Mutating a nanobody against a DUF2384 domain protein

The starting design was a 112-residue nanobody, modelled with its CDR3 loop lying against a mostly helical surface of a DUF2384 domain-containing protein from Pseudomonadota. All structures and effects described here come from a prediction model, and real binding may differ.

Target sequence: MLLMMQFDELGYLRSRVEARCASLGIGEERTDAMLDAGFGTSAKATETRLRIVDEMLMLVTDVFGVGRGADWLRHHGETFGGATPLDLATGGLSGVRRVRDHLRILHDVLAD

Starting nanobody: EVQLVESGGGLVQAGGSLRLSCVASGINFDFLFAAWYRQPPGNERDWVATIRRDRLDYADSVKGRFTVSRDNAKNTLYLQMNSLEPEDTATYYCWDLLWEIWGQGTLVTVSS

In silico complex, binder last:
């Protein structure tokens, strides 16, 4: 029984994403939109999106901390053409990737 | 909308001192990666100094004379300028990497 259980990595990742979203003031509807891969989407595509969202949220916290990260996610900046990072992240996979990629750049610049 | 506003510029005699302020409005700032630039009349914008977390970097031309500091409780970045020289005459701009915003500039004129 317990000895045969596999570690459910995707379930763990989803729980972590939901917890971080809550701490950033992101409601369940927007969290689900961020993770929703749509009807007919493969399990692989769903996993890919979850991992990108997980990384994005980790980077928000690493770069800004929780409080300022919440503010940054709602900031209308030039990088995203006046859209907020949160709006992009909830609009689809390409938006989440753009936000994650930008955060990687910020993280790398600050790590120097 | 988030904005940076510089102030404290003016006319000062060579050898004098001046402190510039850069105040963020709209949200709480942390100035985790911020910089001062200056644009001498008729010239390109030159880097002056950077604050990146706890690291301070200065252009060779200002080392030992200029000091960057911040007061996050006041959402303010400072540039303390001592031993001013006529070649320090410029419009001074603050810039923040994380929020991708420039100030409008404050003019410093150093007379002989």
């Amino acid at each position: 029984m317990l000895l045969m259980m596999q570690f459910d990595e995707l379930g763990y990742l989803r729980s972590r994403v939901e917890a971080r979203c809550a701490s950033l003031g992101i409601g369940e509807e927007r969290t689900d939109a961020m993770l929703d891969a749509g009807f007919g989407t493969s399990a692989k595509a769903t996993e890919t999106r979850l991992r990108i969202v997980d990384e994005m949220l980790m980077l928000v916290t690493d770069v800004f901390g929780v409080g300022r990260g919440a503010d940054w996610l709602r900031h209308h900046g030039e990088t995203f053409g006046g859209a907020t990072p949160l709006d992009l992240a909830t609009g689809g996979l390409s938006g989440v990737r753009r936000v994650r990629d930008h955060l990687r750049i910020l993280h790398d610049v600050l790590a120097d | 909308e988030v904005q940076l506003v510089e102030s404290g510029g003016g006319l000062v005699q060579a050898g004098g001192s001046l402190r510039l302020s850069c105040v963020a409005s709209g949200i709480n700032f942390d100035f985790l990666f911020a910089a001062w630039y200056r644009q001498p009349p008729g010239n390109e914008r030159d880097w002056v100094a950077t604050i990146r977390r706890d690291r301070l970097d200065y252009a060779d031309s200002v080392k030992g004379r200029f000091t960057v500091s911040r007061d996050n409780a006041k959402n303010t970045l400072y540039l303390q300028m001592n031993s001013l020289e006529p070649e320090d005459t410029a419009t001074y701009y603050c810039w923040d990497l994380l929020w991708e915003i420039w100030g409008q500039g404050t003019l410093v004129t150093v007379s002989s």

Residues are numbered sequentially along each chain, not by an antibody scheme. In CDR3, Leu97 rested on the target's Leu106 and Val109, and Leu98 on its Val63, Phe64, Leu106 and Leu110. Trp99 lay among target Phe64, Asp71, Trp72 and His75, while Glu100 hydrogen-bonded to target Thr79. From CDR1, Asp30 met target Arg68 and Phe33 covered target Val109 and Leu110, the latter also reached by Arg53 of CDR2. Each mutant was made from, and compared with, the template, meaning the best nanobody up to that point.

The first mutant, Asp30→Arg + Trp99→Tyr, was predicted to bind more weakly. The model could not place it reliably. Arginine would bring a positive charge near target Arg68, and tyrosine would offer a smaller ring to target Phe64 and Trp72, but the two effects could not be separated.

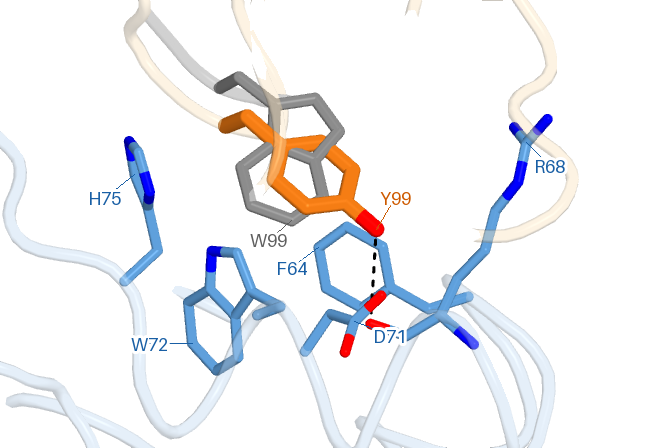
Trp99→Tyr near target Phe64, Arg68, Asp71, Trp72 and His75, with the old side chain gray, the new one orange and target residues blue, as in all close-ups. The close-ups each come from a single predicted structure, whose polar contacts are dashed; the description keeps to bonds found in a majority of the models.

Trp99→Phe on its own also ranked lower, with no dependable pose. Tryptophan had spread across target Phe64, Asp71, Trp72 and His75, and in this template a single ring may have covered too little of that surface.

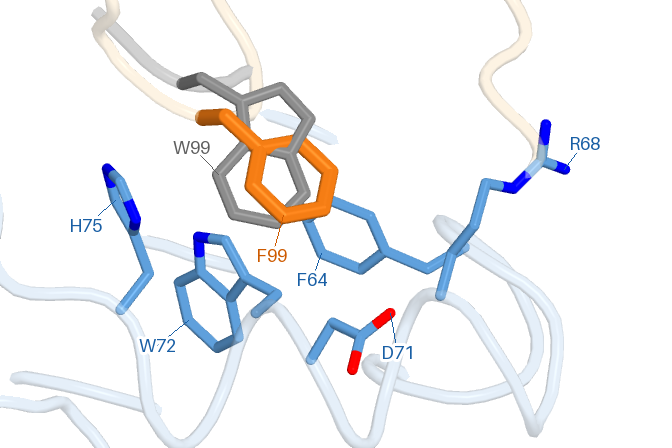
Trp99→Phe with target Phe64, Arg68, Asp71, Trp72 and His75.

Phe29→Arg was predicted to be harmful and left the placement uncertain. Phe29 had only grazed target Arg68. Charge repulsion is one possible cause; another is disturbance of CDR1, since an aromatic residue here often supports the loop from within.

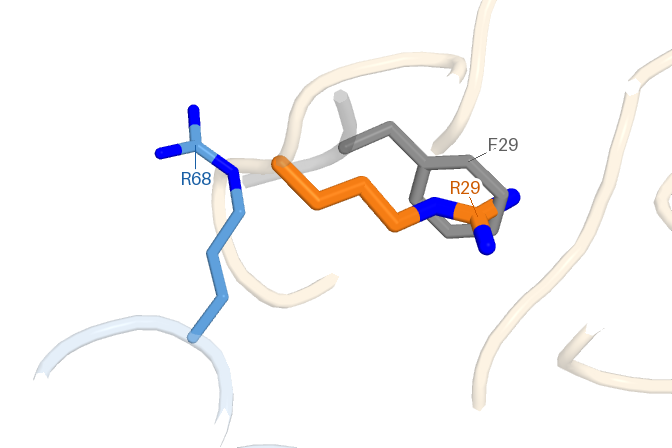
Phe29→Arg near target Arg68, with the mutant laid onto the template's pose.

Arg55→Tyr, in CDR2, ranked about the same as the template. The arginine had no lasting contact and the tyrosine merely brushed target Asp112, suggesting a peripheral position. The mutation was not kept.

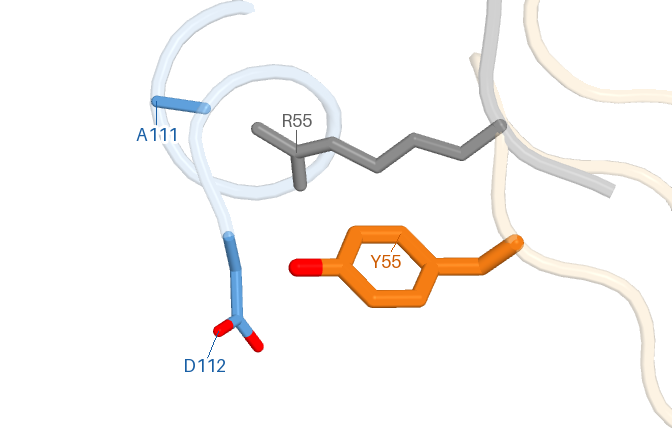
Arg55→Tyr with target Ala111 and Asp112.

Leu97→Tyr was predicted to bind more tightly and became the template. The contacts did not readily explain this: leucine had touched target Leu106 and Val109, whereas tyrosine found no consistent partner. Nearby, the nanobody's Arg52 reached target Val109 and its Leu98 left target Val63, so the larger ring may have acted by reseating the loops.

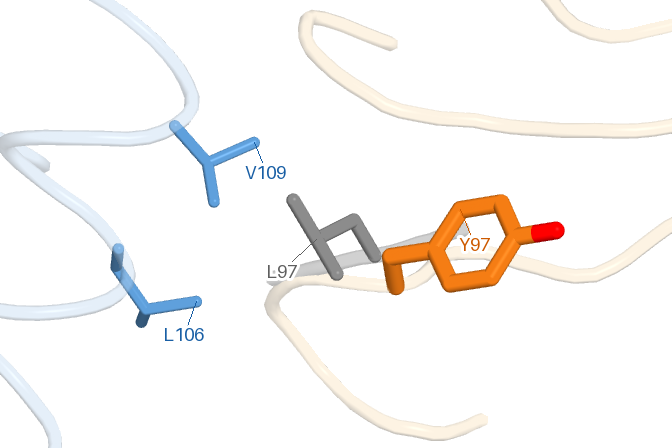
Leu97→Tyr with target Leu106 and Val109.

For Glu100→Met, the predicted effect was negative. Glutamate had hydrogen-bonded to target Thr79 and to the backbone of target Glu78 and Thr79. Methionine had only a main-chain bond to Glu78, and a new contact between the nanobody's Val2 and target His75 apparently did not compensate. This loop of the target seemed to suit a polar partner.

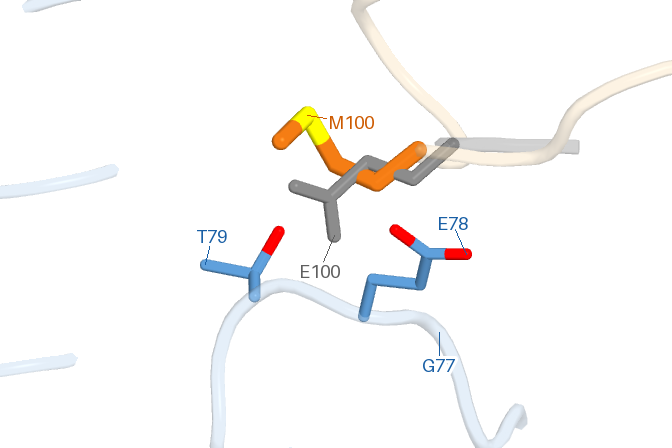
Glu100→Met with target Gly77, Glu78 and Thr79.

Leu98→Asp was predicted to be severely damaging, and no credible complex emerged. Leucine had nestled against target Phe64 and Leu106, with its backbone bonded to target Trp72. Burying a carboxylate among such nonpolar groups means stripping away its water with little in return, which probably accounted for the loss.

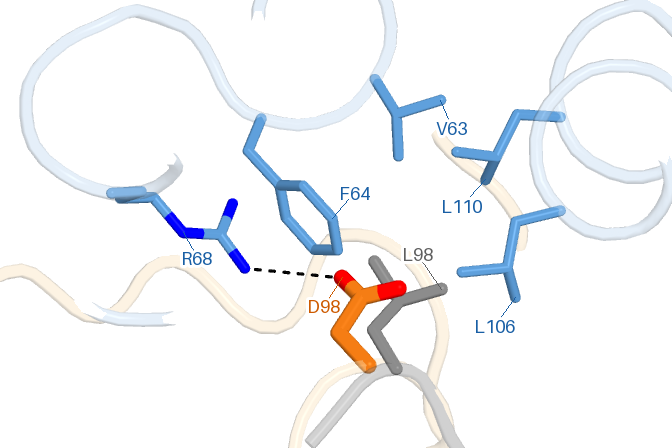
Leu98→Asp with target Val63, Phe64, Arg68, Leu106 and Leu110.

Ile27→Asp ranked lower. Isoleucine had leaned on target Asp71, while aspartate held no stable contact, plausibly because the two negative charges repelled each other.

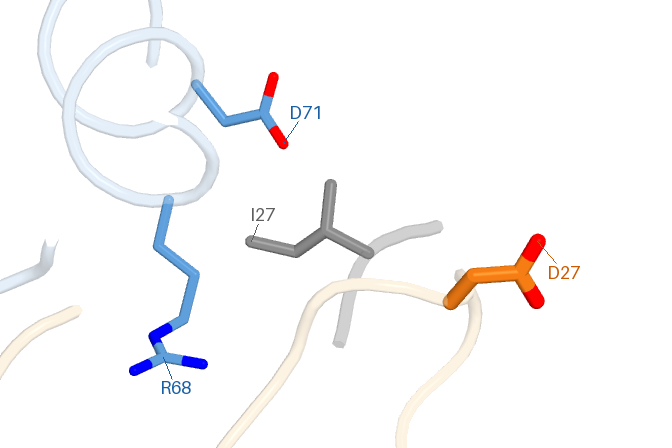
Ile27→Asp with target Arg68 and Asp71.

Phe33→Lys + Trp99→Phe was predicted to be advantageous, and both mutations entered the template. Lys33 kept the old contact with target Val109 and added hydrogen bonds to the backbone of target Val109 and Asp112. That is near a helix end, where exposed carbonyl oxygens welcome a positive group. Phe99 lost the backbone bond to target His75 but still touched target Asp71, Trp72 and His75, and regained target Phe64. The nanobody's Glu1 formed hydrogen bonds with target His75 and His76, while its Arg52 and Arg53 let go of target Val109 and Leu110. Trp99→Phe alone had ranked lower before Tyr97 was present, so its effect may depend on its neighbors, and neither mutation could be credited separately.

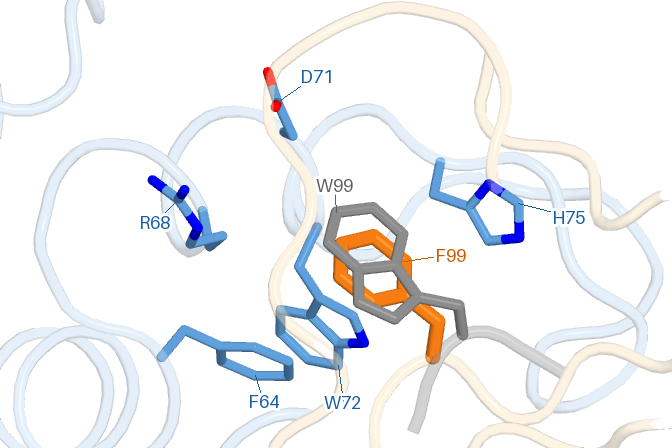
Trp99→Phe with target Phe64, Arg68, Asp71, Trp72 and His75.

Asp30→Leu + Leu98→Asp was predicted to bind much more weakly and could not be positioned with confidence. It removed a salt bridge to target Arg68 and put a charge where leucine had met target Val63, Phe64 and Leu110. Given the earlier result for Leu98→Asp, little could be learned about Leu30.

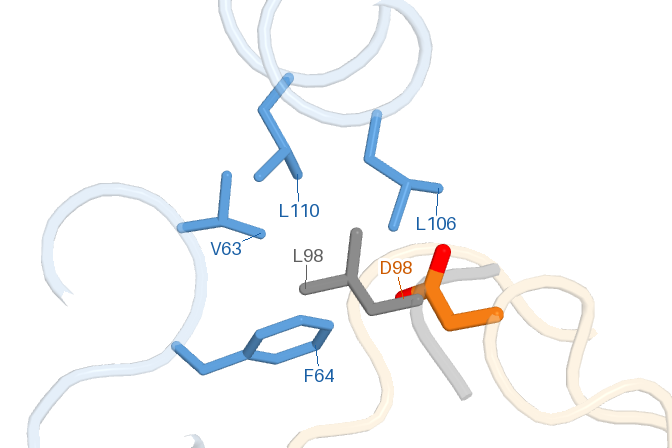
Leu98→Asp with target Val63, Phe64, Leu106 and Leu110.

Tyr97→Phe was predicted to be tolerated, with no real gain, so tyrosine stayed. In this template Tyr97 lay against target Val109, and phenylalanine did likewise, implying that the hydroxyl contributed little.

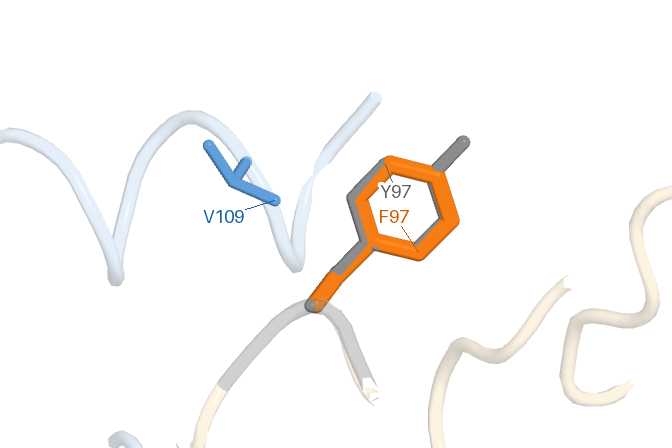
Tyr97→Phe with target Val109.

Asp30→Gly ranked higher and was carried forward. The salt bridge to target Arg68 gave way to a hydrogen bond from the glycine backbone to the same residue, and the nanobody's Asn28 settled against target Gly67. Exposed salt bridges are often worth little, and a small, flexible residue may have let CDR1 approach the helix more closely.

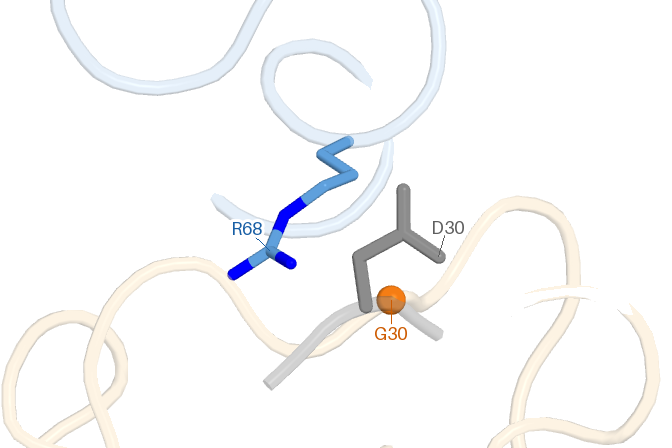
Asp30→Gly with target Arg68.

The predicted effect of Asn28→Tyr + Leu32→Ile was strongly negative, with no trustworthy pose. Asn28 had sat against target Gly67 and Leu32 against target Arg68. A bulky ring or a branch next to the backbone could each have spoiled this close fit, and the mutant did not distinguish them.

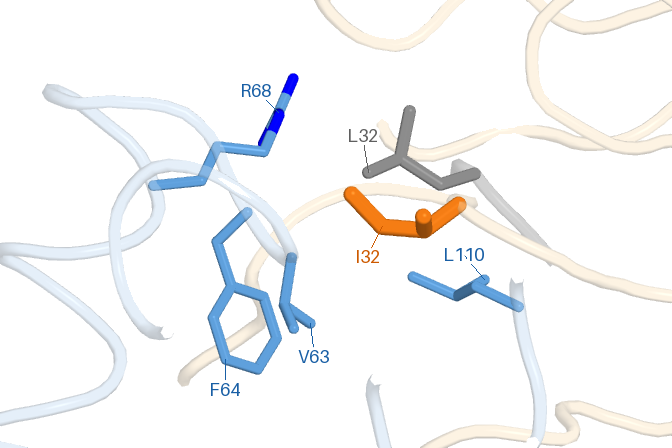
Leu32→Ile with target Val63, Phe64, Arg68 and Leu110.

Asp96→Ser ranked far lower, and its placement was unresolved. Asp96 had no regular contact with the target, so the interface offered no direct explanation. It may have helped hold CDR3 in shape.

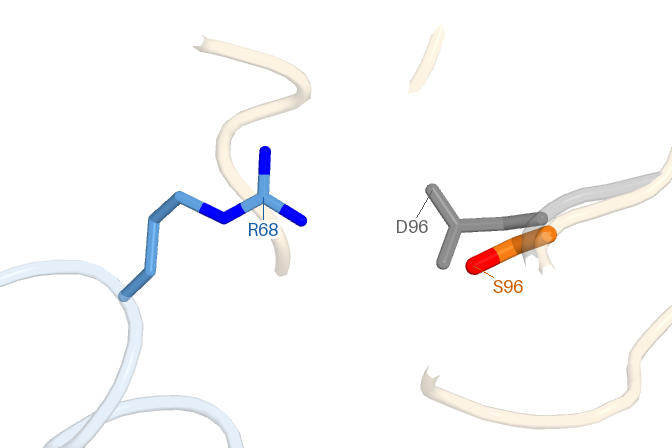
Asp96→Ser near target Arg68, with the mutant laid onto the template's pose.

Tyr97→Asn was predicted to be very harmful, again without a convincing pose. Leucine, tyrosine and phenylalanine had all been able to reach target Val109, and a short polar amide probably offered too little nonpolar surface.

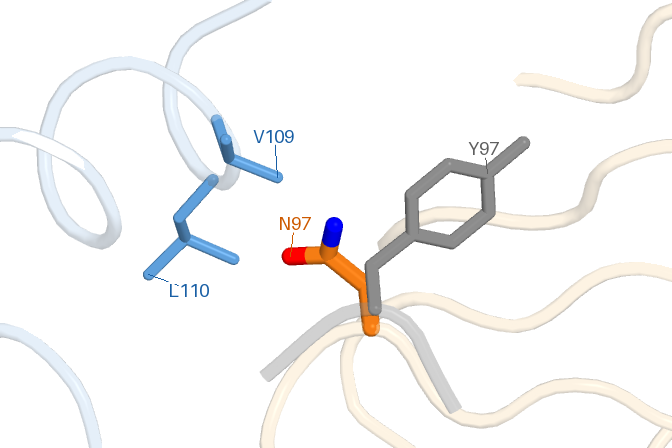
Tyr97→Asn near target Val109 and Leu110, with the mutant laid onto the template's pose.

Gly30→Met + Phe99→Ile was predicted to bind far more weakly. Met30 hardly reached target Arg68, to which glycine had bonded, and Ile99 lost the ring's contacts with target Phe64, Asp71, Trp72 and His75. The hydrogen bonds from the nanobody's Glu1 vanished too. Either added bulk at 30 or the missing flat ring at 99 could have been responsible.

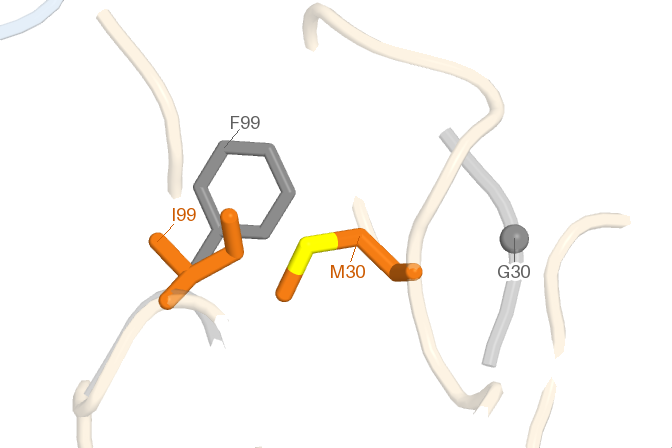
Phe99→Ile and Gly30→Met, with the template laid onto the mutant's pose and no target residue near enough to draw.

Lys33→Tyr was predicted to be highly damaging. Tyrosine still touched target Val109 but lost the hydrogen bonds to the backbone of target Val109 and Asp112, and the nanobody's Glu1 parted from target His75 and His76. Its Ile27, Arg52 and Arg53 gained contacts with target Asp71, Val109 and Leu110, respectively, without offsetting this. The result suggested that lysine's amino group mattered more here than a ring.

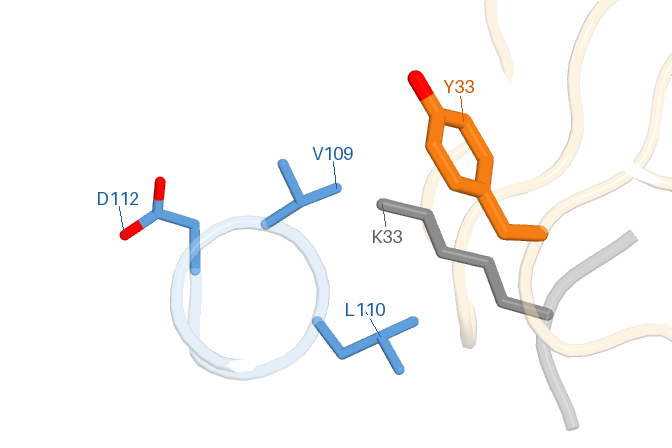
Lys33→Tyr with target Val109, Leu110 and Asp112.

The best design overall carried Asp30→Gly + Phe33→Lys + Leu97→Tyr + Trp99→Phe. It ranked far higher than the starting nanobody, and its interface was predicted with confidence.

Final nanobody: EVQLVESGGGLVQAGGSLRLSCVASGINFGFLKAAWYRQPPGNERDWVATIRRDRLDYADSVKGRFTVSRDNAKNTLYLQMNSLEPEDTATYYCWDYLFEIWGQGTLVTVSS

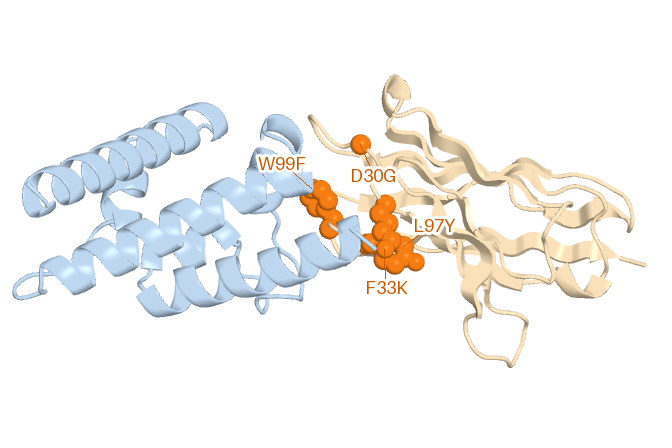
The whole final complex, with the target pale blue, the nanobody pale orange and side chains that differ from the start as orange spheres.

Against this target, the predictions favored a nonpolar CDR3 core: tyrosine or phenylalanine at 97 beside target Val109, leucine at 98 against target Val63, Phe64 and Leu110, and an aromatic ring at 99 among target Phe64, Asp71, Trp72 and His75. Around that core they favored hydrogen bonds, from lysine at 33 to the backbone of target Val109 and Asp112, from glutamate at 100 to target Thr79, and from the backbone of glycine at 30 to target Arg68. They argued against a negative charge at 98 or 27, arginine at 29, a small polar residue at 97, and giving up the polar side chains at 33 and 100. They also favored keeping Asp96, although it made no steady contact with the target.